A methionine on one of the target's helices lay at the heart of the site, in a hydrophobic patch bordered by charged side chains. The target was a bacterial J domain-containing protein, and the binder was a nanobody. Every structure and outcome described here was computed, and none was tested in the laboratory.

Target sequence: MTSSRDYYGILGLKESASFEDIKKRFRQLALKYHPDRNPGDPISEEMFKLVAEAYHVLSDQERRRLYDHKGHEGLKERGYRGFKRTADVLRTFSSEFFDFLGIAGTGSQRHPSRGADLCF

Starting nanobody: QVQLVESGGGLVQAGGSLRLSCAASGFTFGIVIMHWYRQAPGKEREWVAAIFLINGRTHYADSVKGRFTISRDNAKNTVYLQMNSLKPEDTAVYYCNVIEITEDGLEEDYWGQGTQVTVSS

Here is the predicted structure of the unmutated complex.
């Protein structure tokens, strides 16, 4: 029995992707399909929700393991549901979007004086 | 390499039906969205319908709502466009378009060669 790679495909990632890869791709695609950039576009709205669903599953160790092992059926058995509305995405990831907007607008080129802490 | 095979076009009387298909293969990360577009002689290409492959959700241009149905075969990466109650204004070359998210996180789209649909009065 073969399970789908749909969430990795939505993010354009291989199944071996690190959590950092998943987070970076989420930032890129979620900003691209953000409702503020795509007002009134149902295709972009659907992509925004699907990108967020993929991230919500793949960024959590337990949900990712369940998805990798049992696919969408495993998630359904545990009661997992995706996002119905873009507002639900924005609420769930509000801290991430706040950071993305700050980084995109002002902070991407600057480091605090403790530079070594940001080199990770 | 991504390859698209379209079929099902032809000549039909007004009020009739046709079923188009588009089979996609050769993608690396998986096809995200499949679209149908059409282009009539002397006109710009226009969007007709879309389906998201992960969840099967569909969207339609207003000009075809209620007459056309886009659907998929989950096992084959194949999408169909069932066209009912055809009108002469539906006469066009119909193109399949597929979207893949690439390794760089960018959308890449691929186009089929098109299939002719002609609706006579």
């Amino acid at each position: 029995m073969t399970s789908s790679r749909d969430y990795y495909g939505i993010l354009g990632l291989k199944e071996s992707a690190s959590f950092e890869d998943i987070k970076k791709r989420f930032r890129q695609l979620a900003l691209k399909y953000h409702p503020d950039r795509n007002p009134g576009d149902p295709i972009s709205e659907e992509m925004f929700k699907l990108v967020a669903e993929a991230y919500h599953v793949l960024s959590d160790q337990e949900r990712r393991r369940l998805y990798d092992h049992k696919g969408h059926e495993g998630l359904k058995e545990r009661g997992y549901r995706g996002f119905k509305r873009t507002a639900d995405v924005l609420r769930t990831f509000s801290s991430e979007f706040f950071d993305f907007l700050g980084i995109a607008g002002t902070g991407s080129q600057r480091h605090p004086s403790r530079g070594a802490d940001l080199c990770f | 390499q991504v390859q698209l095979v379209e079929s099902g076009g032809g000549l039909v009387q007004a009020g009739g039906s046709l079923r188009l298909s588009c089979a996609a293969s050769g993608f690396t990360f998986g096809i995200v969205i499949m679209h149908w577009y059409r282009q009539a002689p002397g006109k710009e290409r226009e969007w007709v319908a879309a389906i998201f492959l992960i969840n099967g959700r569909t969207h339609y241009a207003d000009s075809v709502k209620g007459r056309f149905t886009i659907s998929r075969d989950n096992a084959k990466n194949t999408v169909y466009l069932q066209m009912n109650s055809l009108k002469p204004e539906d006469t066009a070359v119909y193109y399949c378009n597929v979207i893949e998210i690439t390794e760089d996180g960018l959308e890449e789209d691929y186009w089929g060669q098109g299939t002719q649909v002609t609706v006579s009065s």

Residues are numbered sequentially along each chain, not by an antibody scheme. At the start, the binder's Val32 and Ile33 in CDR1 and Phe52 in CDR2 lay against that methionine, Met47, while CDR3 reached the target's Arg25, Gln28, Lys32 and Tyr33. Each mutant was made from the best design so far, called the reference, and compared with it.

The first mutant had phenylalanine in place of Ile99 in CDR3, and predicted affinity rose. The isoleucine had made no lasting contact, whereas the ring grazed the target's Tyr33 and Met47, perhaps covering the edge of the hydrophobic patch. The loop's contacts also shifted: its backbone hydrogen bonds to target Arg25 disappeared, binder Glu103 met target Lys14, and binder Gly105 formed a backbone-to-backbone hydrogen bond with target Gly12. This mutant became the reference.

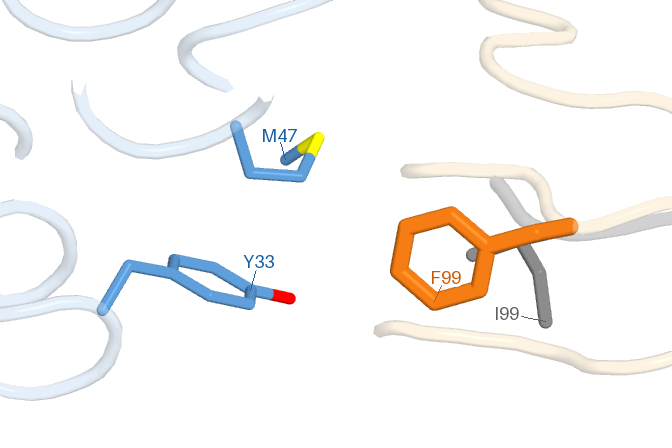
Phenylalanine in place of Ile99, near target Tyr33 and Met47, with the old side chain gray, the new one orange and target residues blue. In every panel, a dashed line is a polar contact in that particular model; the text goes by what most predictions agree on, which may be fewer bonds.

With valine in place of Ile101 in CDR3, the modelled interaction got much weaker. Both side chains rested on the target's Gly12, but binder Gly105 lost its hydrogen bond to that residue. Valine is one carbon smaller, which suggests that isoleucine's extra reach helped position the loop.

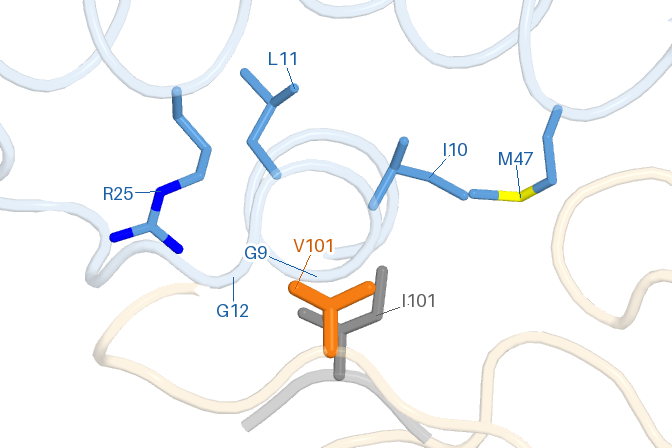
Valine in place of Ile101, with target Ile10, Leu11, Gly12, Arg25 and Met47.

Serine in place of Thr102, together with glutamine in place of Glu103, left predicted affinity essentially unchanged. Like the CDR3 residues they replaced, serine brushed the target's Gly12 and Leu13, and glutamine lay against its Lys14. Neither the threonine's methyl group nor the glutamate's charge seemed essential, and the reference stayed as it was.

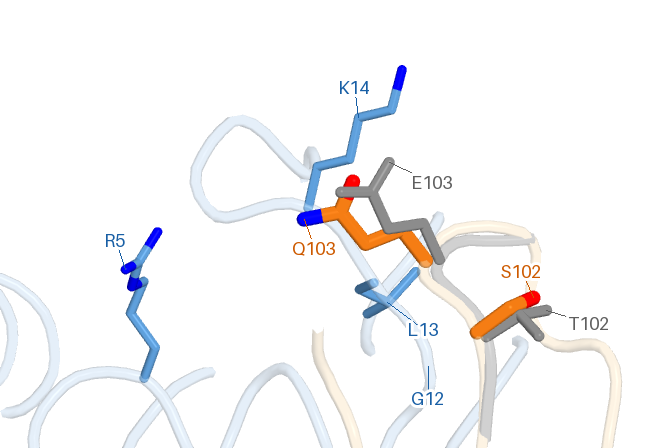
Serine in place of Thr102 and glutamine in place of Glu103, beside target Arg5, Gly12, Leu13 and Lys14.

Aspartate in place of Gly105 in CDR3 was predicted to impair binding severely. The glycine's backbone had bonded to that of target Gly12, but the mutant could not be placed reliably, so its contacts were unknown. Glycine permits close approaches and unusual backbone angles, either of which this loop may have needed.

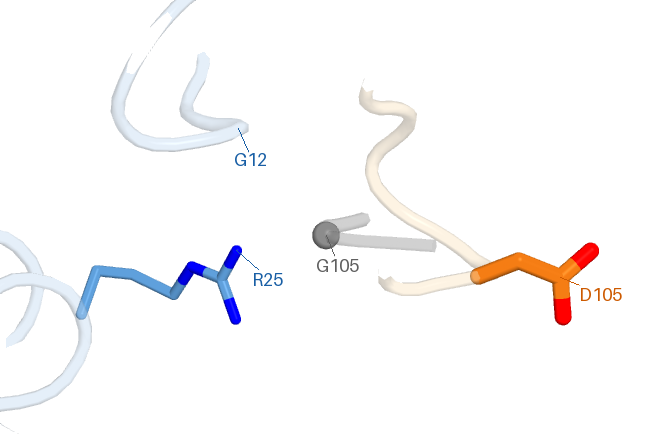
Aspartate in place of Gly105, laid onto the earlier design's pose beside target Gly12 and Arg25.

Glutamate in place of Gly105 also sent predicted affinity sharply down. Again, the arrangement bonded to target Gly12 gave way to an uncertain one, so a longer side chain offered no remedy. Both replacements were acidic, leaving the cost of charge inseparable from that of losing glycine.

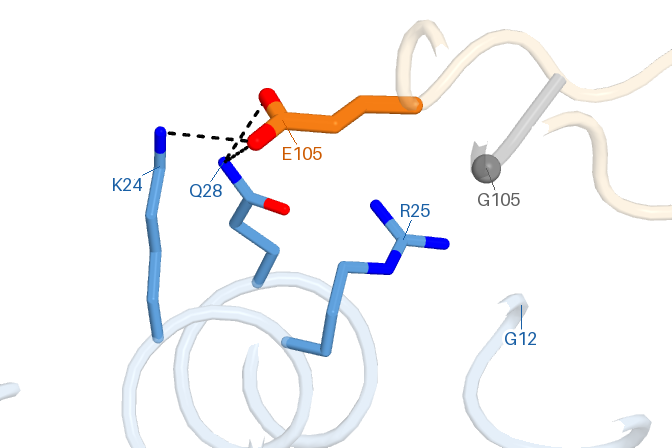
Glutamate in place of Gly105, with target Gly12, Lys24, Arg25 and Gln28.

Leucine in place of Ala50, at the start of CDR2, greatly weakened the modelled interaction. Alanine had only just reached the target's Ile43, and with leucine no dependable complex emerged. There was probably too little room for a large branched side chain.

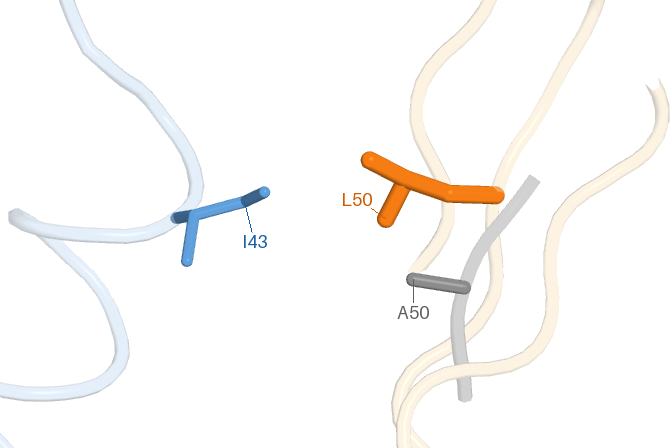
Leucine in place of Ala50, next to target Ile43.

Serine in place of Gly30 in CDR1 and lysine in place of Glu100 in CDR3 were together predicted to improve binding. Neither position touched the target consistently, before or after. Elsewhere, binder Val32 lost its packing against target Met47, as did binder Glu107 against target Lys32. The contacts did not explain the gain, and neither edit could be credited alone. Both were carried into the new reference.

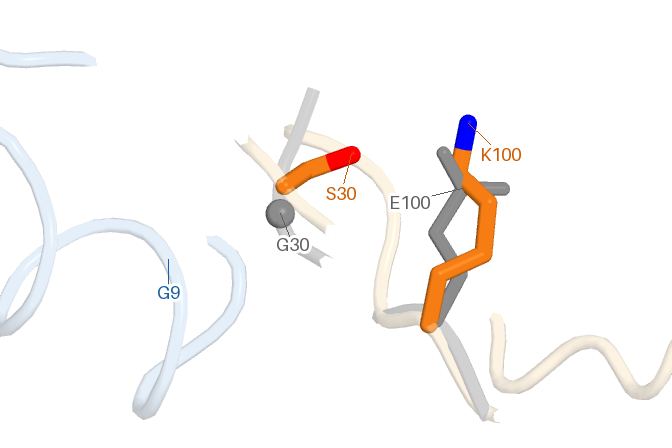
Serine in place of Gly30 and lysine in place of Glu100, with target Gly9.

The next mutant combined leucine in place of Arg57 in CDR2 with tryptophan in place of Phe99, and predicted affinity fell steeply. Leucine still touched the target's Glu46 but could not form arginine's salt bridge with it. Tryptophan sat more fully against target Tyr33 and Met47, yet CDR3 lost a salt bridge from Glu103 to target Arg5 and the hydrogen bond to target Gly12. The lost polar contacts may have outweighed the added packing, though either edit could have been responsible.

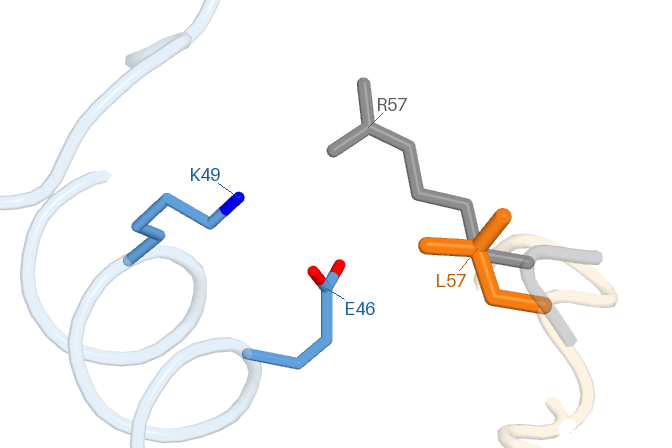
Leucine in place of Arg57, near target Glu46 and Lys49.

Leucine in place of Ala50 was tried again on the updated reference, and the modelled interaction got far weaker. Alanine's light touch on target Ile43 again gave way to an unreliable placement. The edits at binder positions 30 and 100 had evidently not made leucine easier to accommodate.

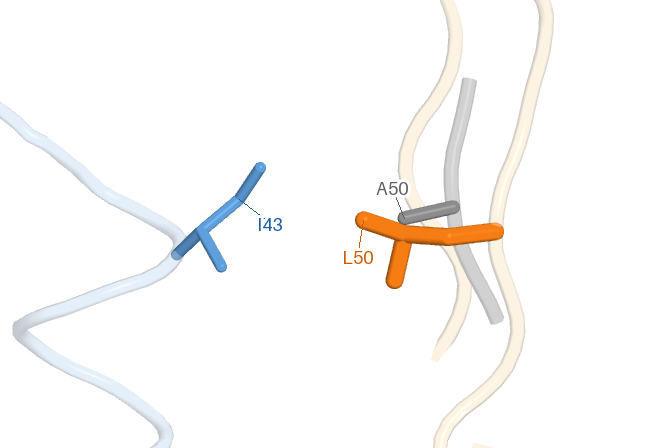
Leucine in place of Ala50, shown with target Ile43.

Tyrosine in place of Phe52 caused a large fall in predicted affinity. The phenylalanine had nestled among the target's Ile43, Glu46, Met47 and Leu50, along one face of a helix, while the mutant's position was uncertain. Tyrosine adds only a hydroxyl, but taking that group out of water can be costly in such snug, largely nonpolar surroundings.

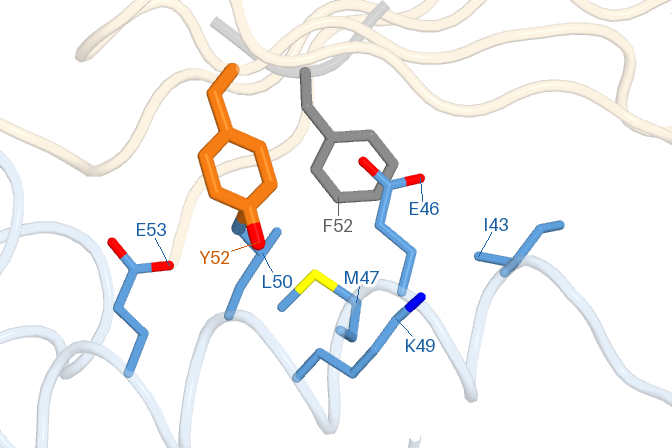
Tyrosine in place of Phe52, among target Ile43, Glu46, Met47 and Leu50.

With glycine in place of Thr102, the modelled interaction got stronger. Threonine had skimmed the target's Gly12 and Leu13, and glycine was just as lightly engaged with its Gly12 and Arg25. The larger changes lay elsewhere: binder Val32 gained packing against target Ile10 and Met47, and binder Phe99 settled onto that same methionine. CDR3 gave up its links to target Arg5 and Lys14 and its hydrogen bond to target Gly12. A more flexible loop may have let the hydrophobic residues seat better. This mutant became the reference.

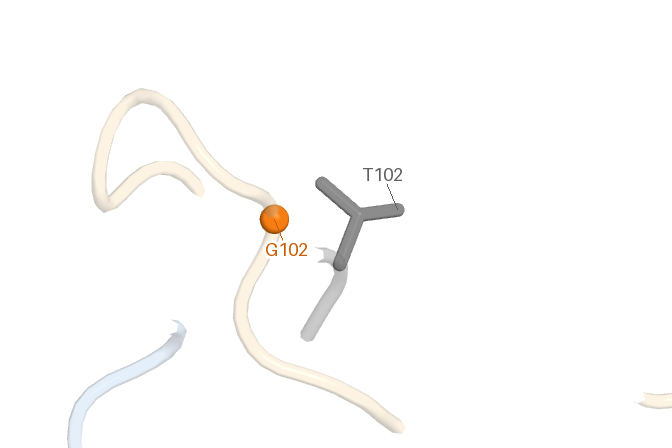
Glycine in place of Thr102, with no target residue near enough to be drawn.

Tryptophan in place of Glu107 in CDR3 was predicted to impair binding heavily. Glutamate had lain along the target's Lys32 and hydrogen-bonded to its Tyr33, whereas the mutant yielded no trustworthy arrangement. A bulky, neutral ring was presumably a poor substitute for a hydrogen-bond acceptor beside a positive charge.

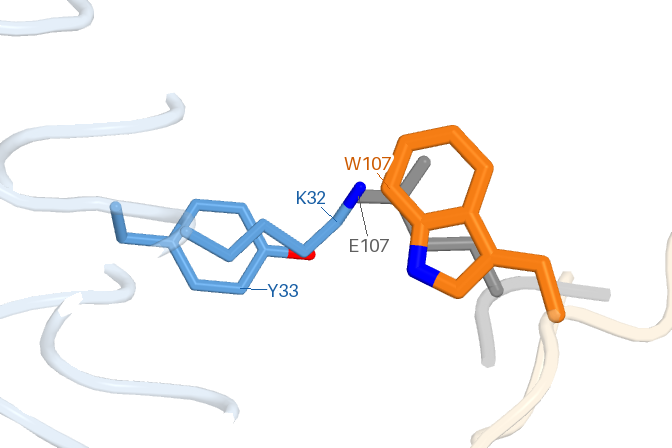
Tryptophan in place of Glu107, beside target Lys32 and Tyr33.

Isoleucine in place of Asp104, paired with aspartate in place of Gly105, lowered predicted affinity greatly. The backbone of Asp104 had bonded to target Gln28, and the glycine had grazed target Arg25, Gln28 and Leu29. Neither new residue held a contact, and binder Ile101 left target Leu11, although binder Leu106 picked up target Leu29. Aspartate at 105 had already been damaging alone, so it may have accounted for much of the loss.

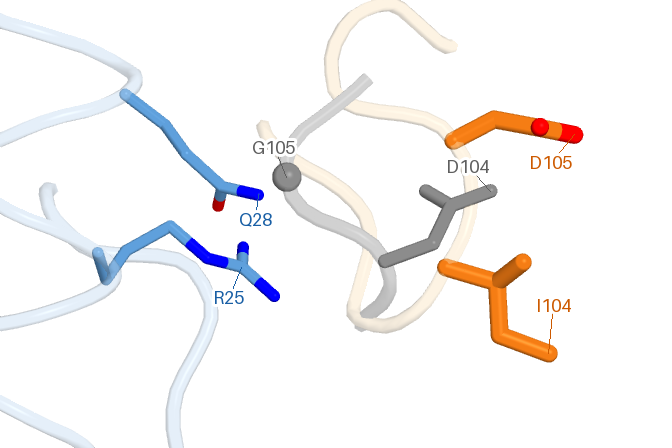
Isoleucine in place of Asp104 and aspartate in place of Gly105, near target Arg25 and Gln28.

Two CDR2 edits, valine in place of Ala50 and alanine in place of Leu53, made the modelled interaction weaker. Valine pressed more closely on target Ile43, but binder His59 lost its contact there, and shortening Leu53 removed its packing against target Met1. Crowding, the missing leucine or both could have been the cause.

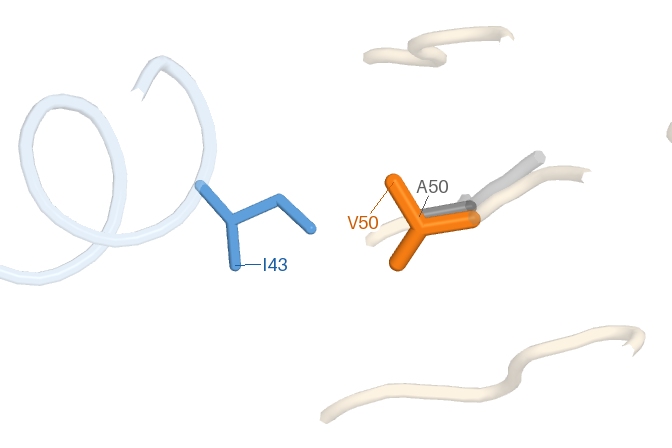
Valine in place of Ala50, next to target Ile43.

Tyrosine in place of Phe52 returned, now alongside Gly102, and predicted affinity dropped a long way. This time the ring kept phenylalanine's packing partners and even added a hydrogen bond to the backbone of target Ile43. The contacts alone did not explain the loss, though the new bond may not have repaid the cost of burying a hydroxyl.

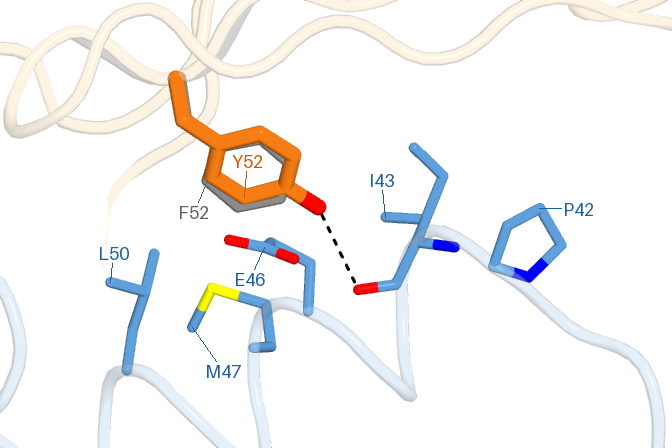
Tyrosine in place of Phe52, with target Pro42, Ile43, Glu46, Met47 and Leu50.

Proline in place of Ile33 and tyrosine in place of Asp104 together left the modelled interaction far weaker. The original residues had packed against target Met47 and bonded to target Gln28, respectively, and the mutant could not be positioned with any certainty. Proline lacks a backbone NH and may have distorted CDR1, but the two edits were not tested separately.

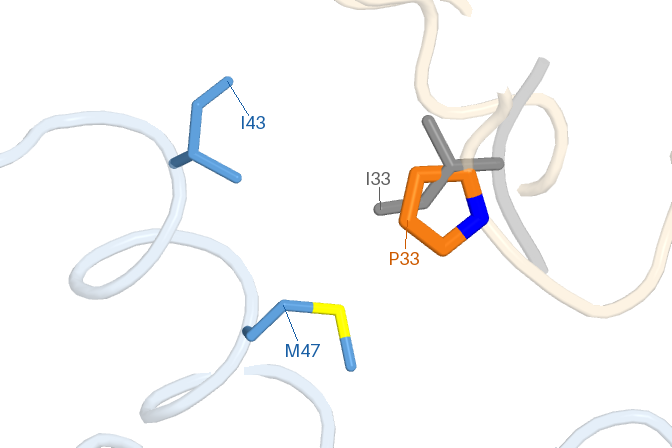
Proline in place of Ile33, near target Ile43 and Met47.

The best design overall was therefore the reference with serine in place of Gly30, phenylalanine in place of Ile99, lysine in place of Glu100 and glycine in place of Thr102. Its interface was modelled with confidence, and its predicted binding was far better than that of the starting nanobody.

Final nanobody: QVQLVESGGGLVQAGGSLRLSCAASGFTFSIVIMHWYRQAPGKEREWVAAIFLINGRTHYADSVKGRFTISRDNAKNTVYLQMNSLKPEDTAVYYCNVFKIGEDGLEEDYWGQGTQVTVSS

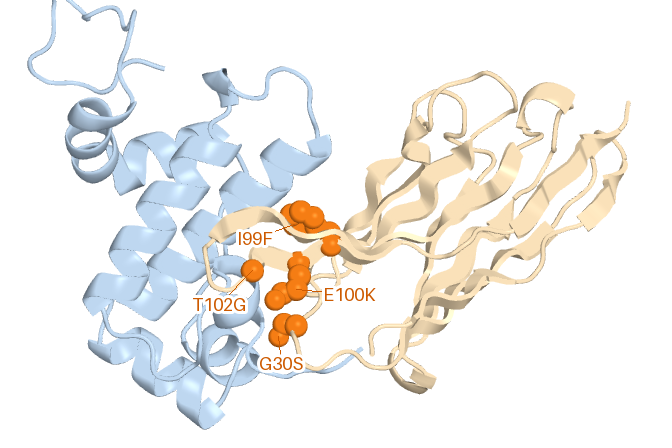
The whole final complex, with the target pale blue, the binder pale orange and side chains that differ from the start as orange spheres.

Against this target, the predictions favored hydrophobic cover for Met47, supplied by the binder's Val32, Ile33, Phe52, Phe99 and Ile101. Single edits supported phenylalanine at 52 and 99 and isoleucine at 101. Binder Ile54, never edited, extended the packing to target Tyr7 and Leu50. Around this core, the favored design had polar partners: Asn55 and Arg57 for target Glu46, Glu107 for target Lys32 and Tyr33, and the backbone of Glu103 and Asp104 for target Arg25 and Gln28.

The predictions also favored keeping certain binder positions small, with alanine at 50 and glycine at 102 and 105. They argued against leucine at 50, a ring hydroxyl at 52, valine at 101, an acidic side chain at 105 and tryptophan at 107. Less certainly, because those edits came in pairs, they discouraged proline at 33 and giving up the salt bridge made by Arg57.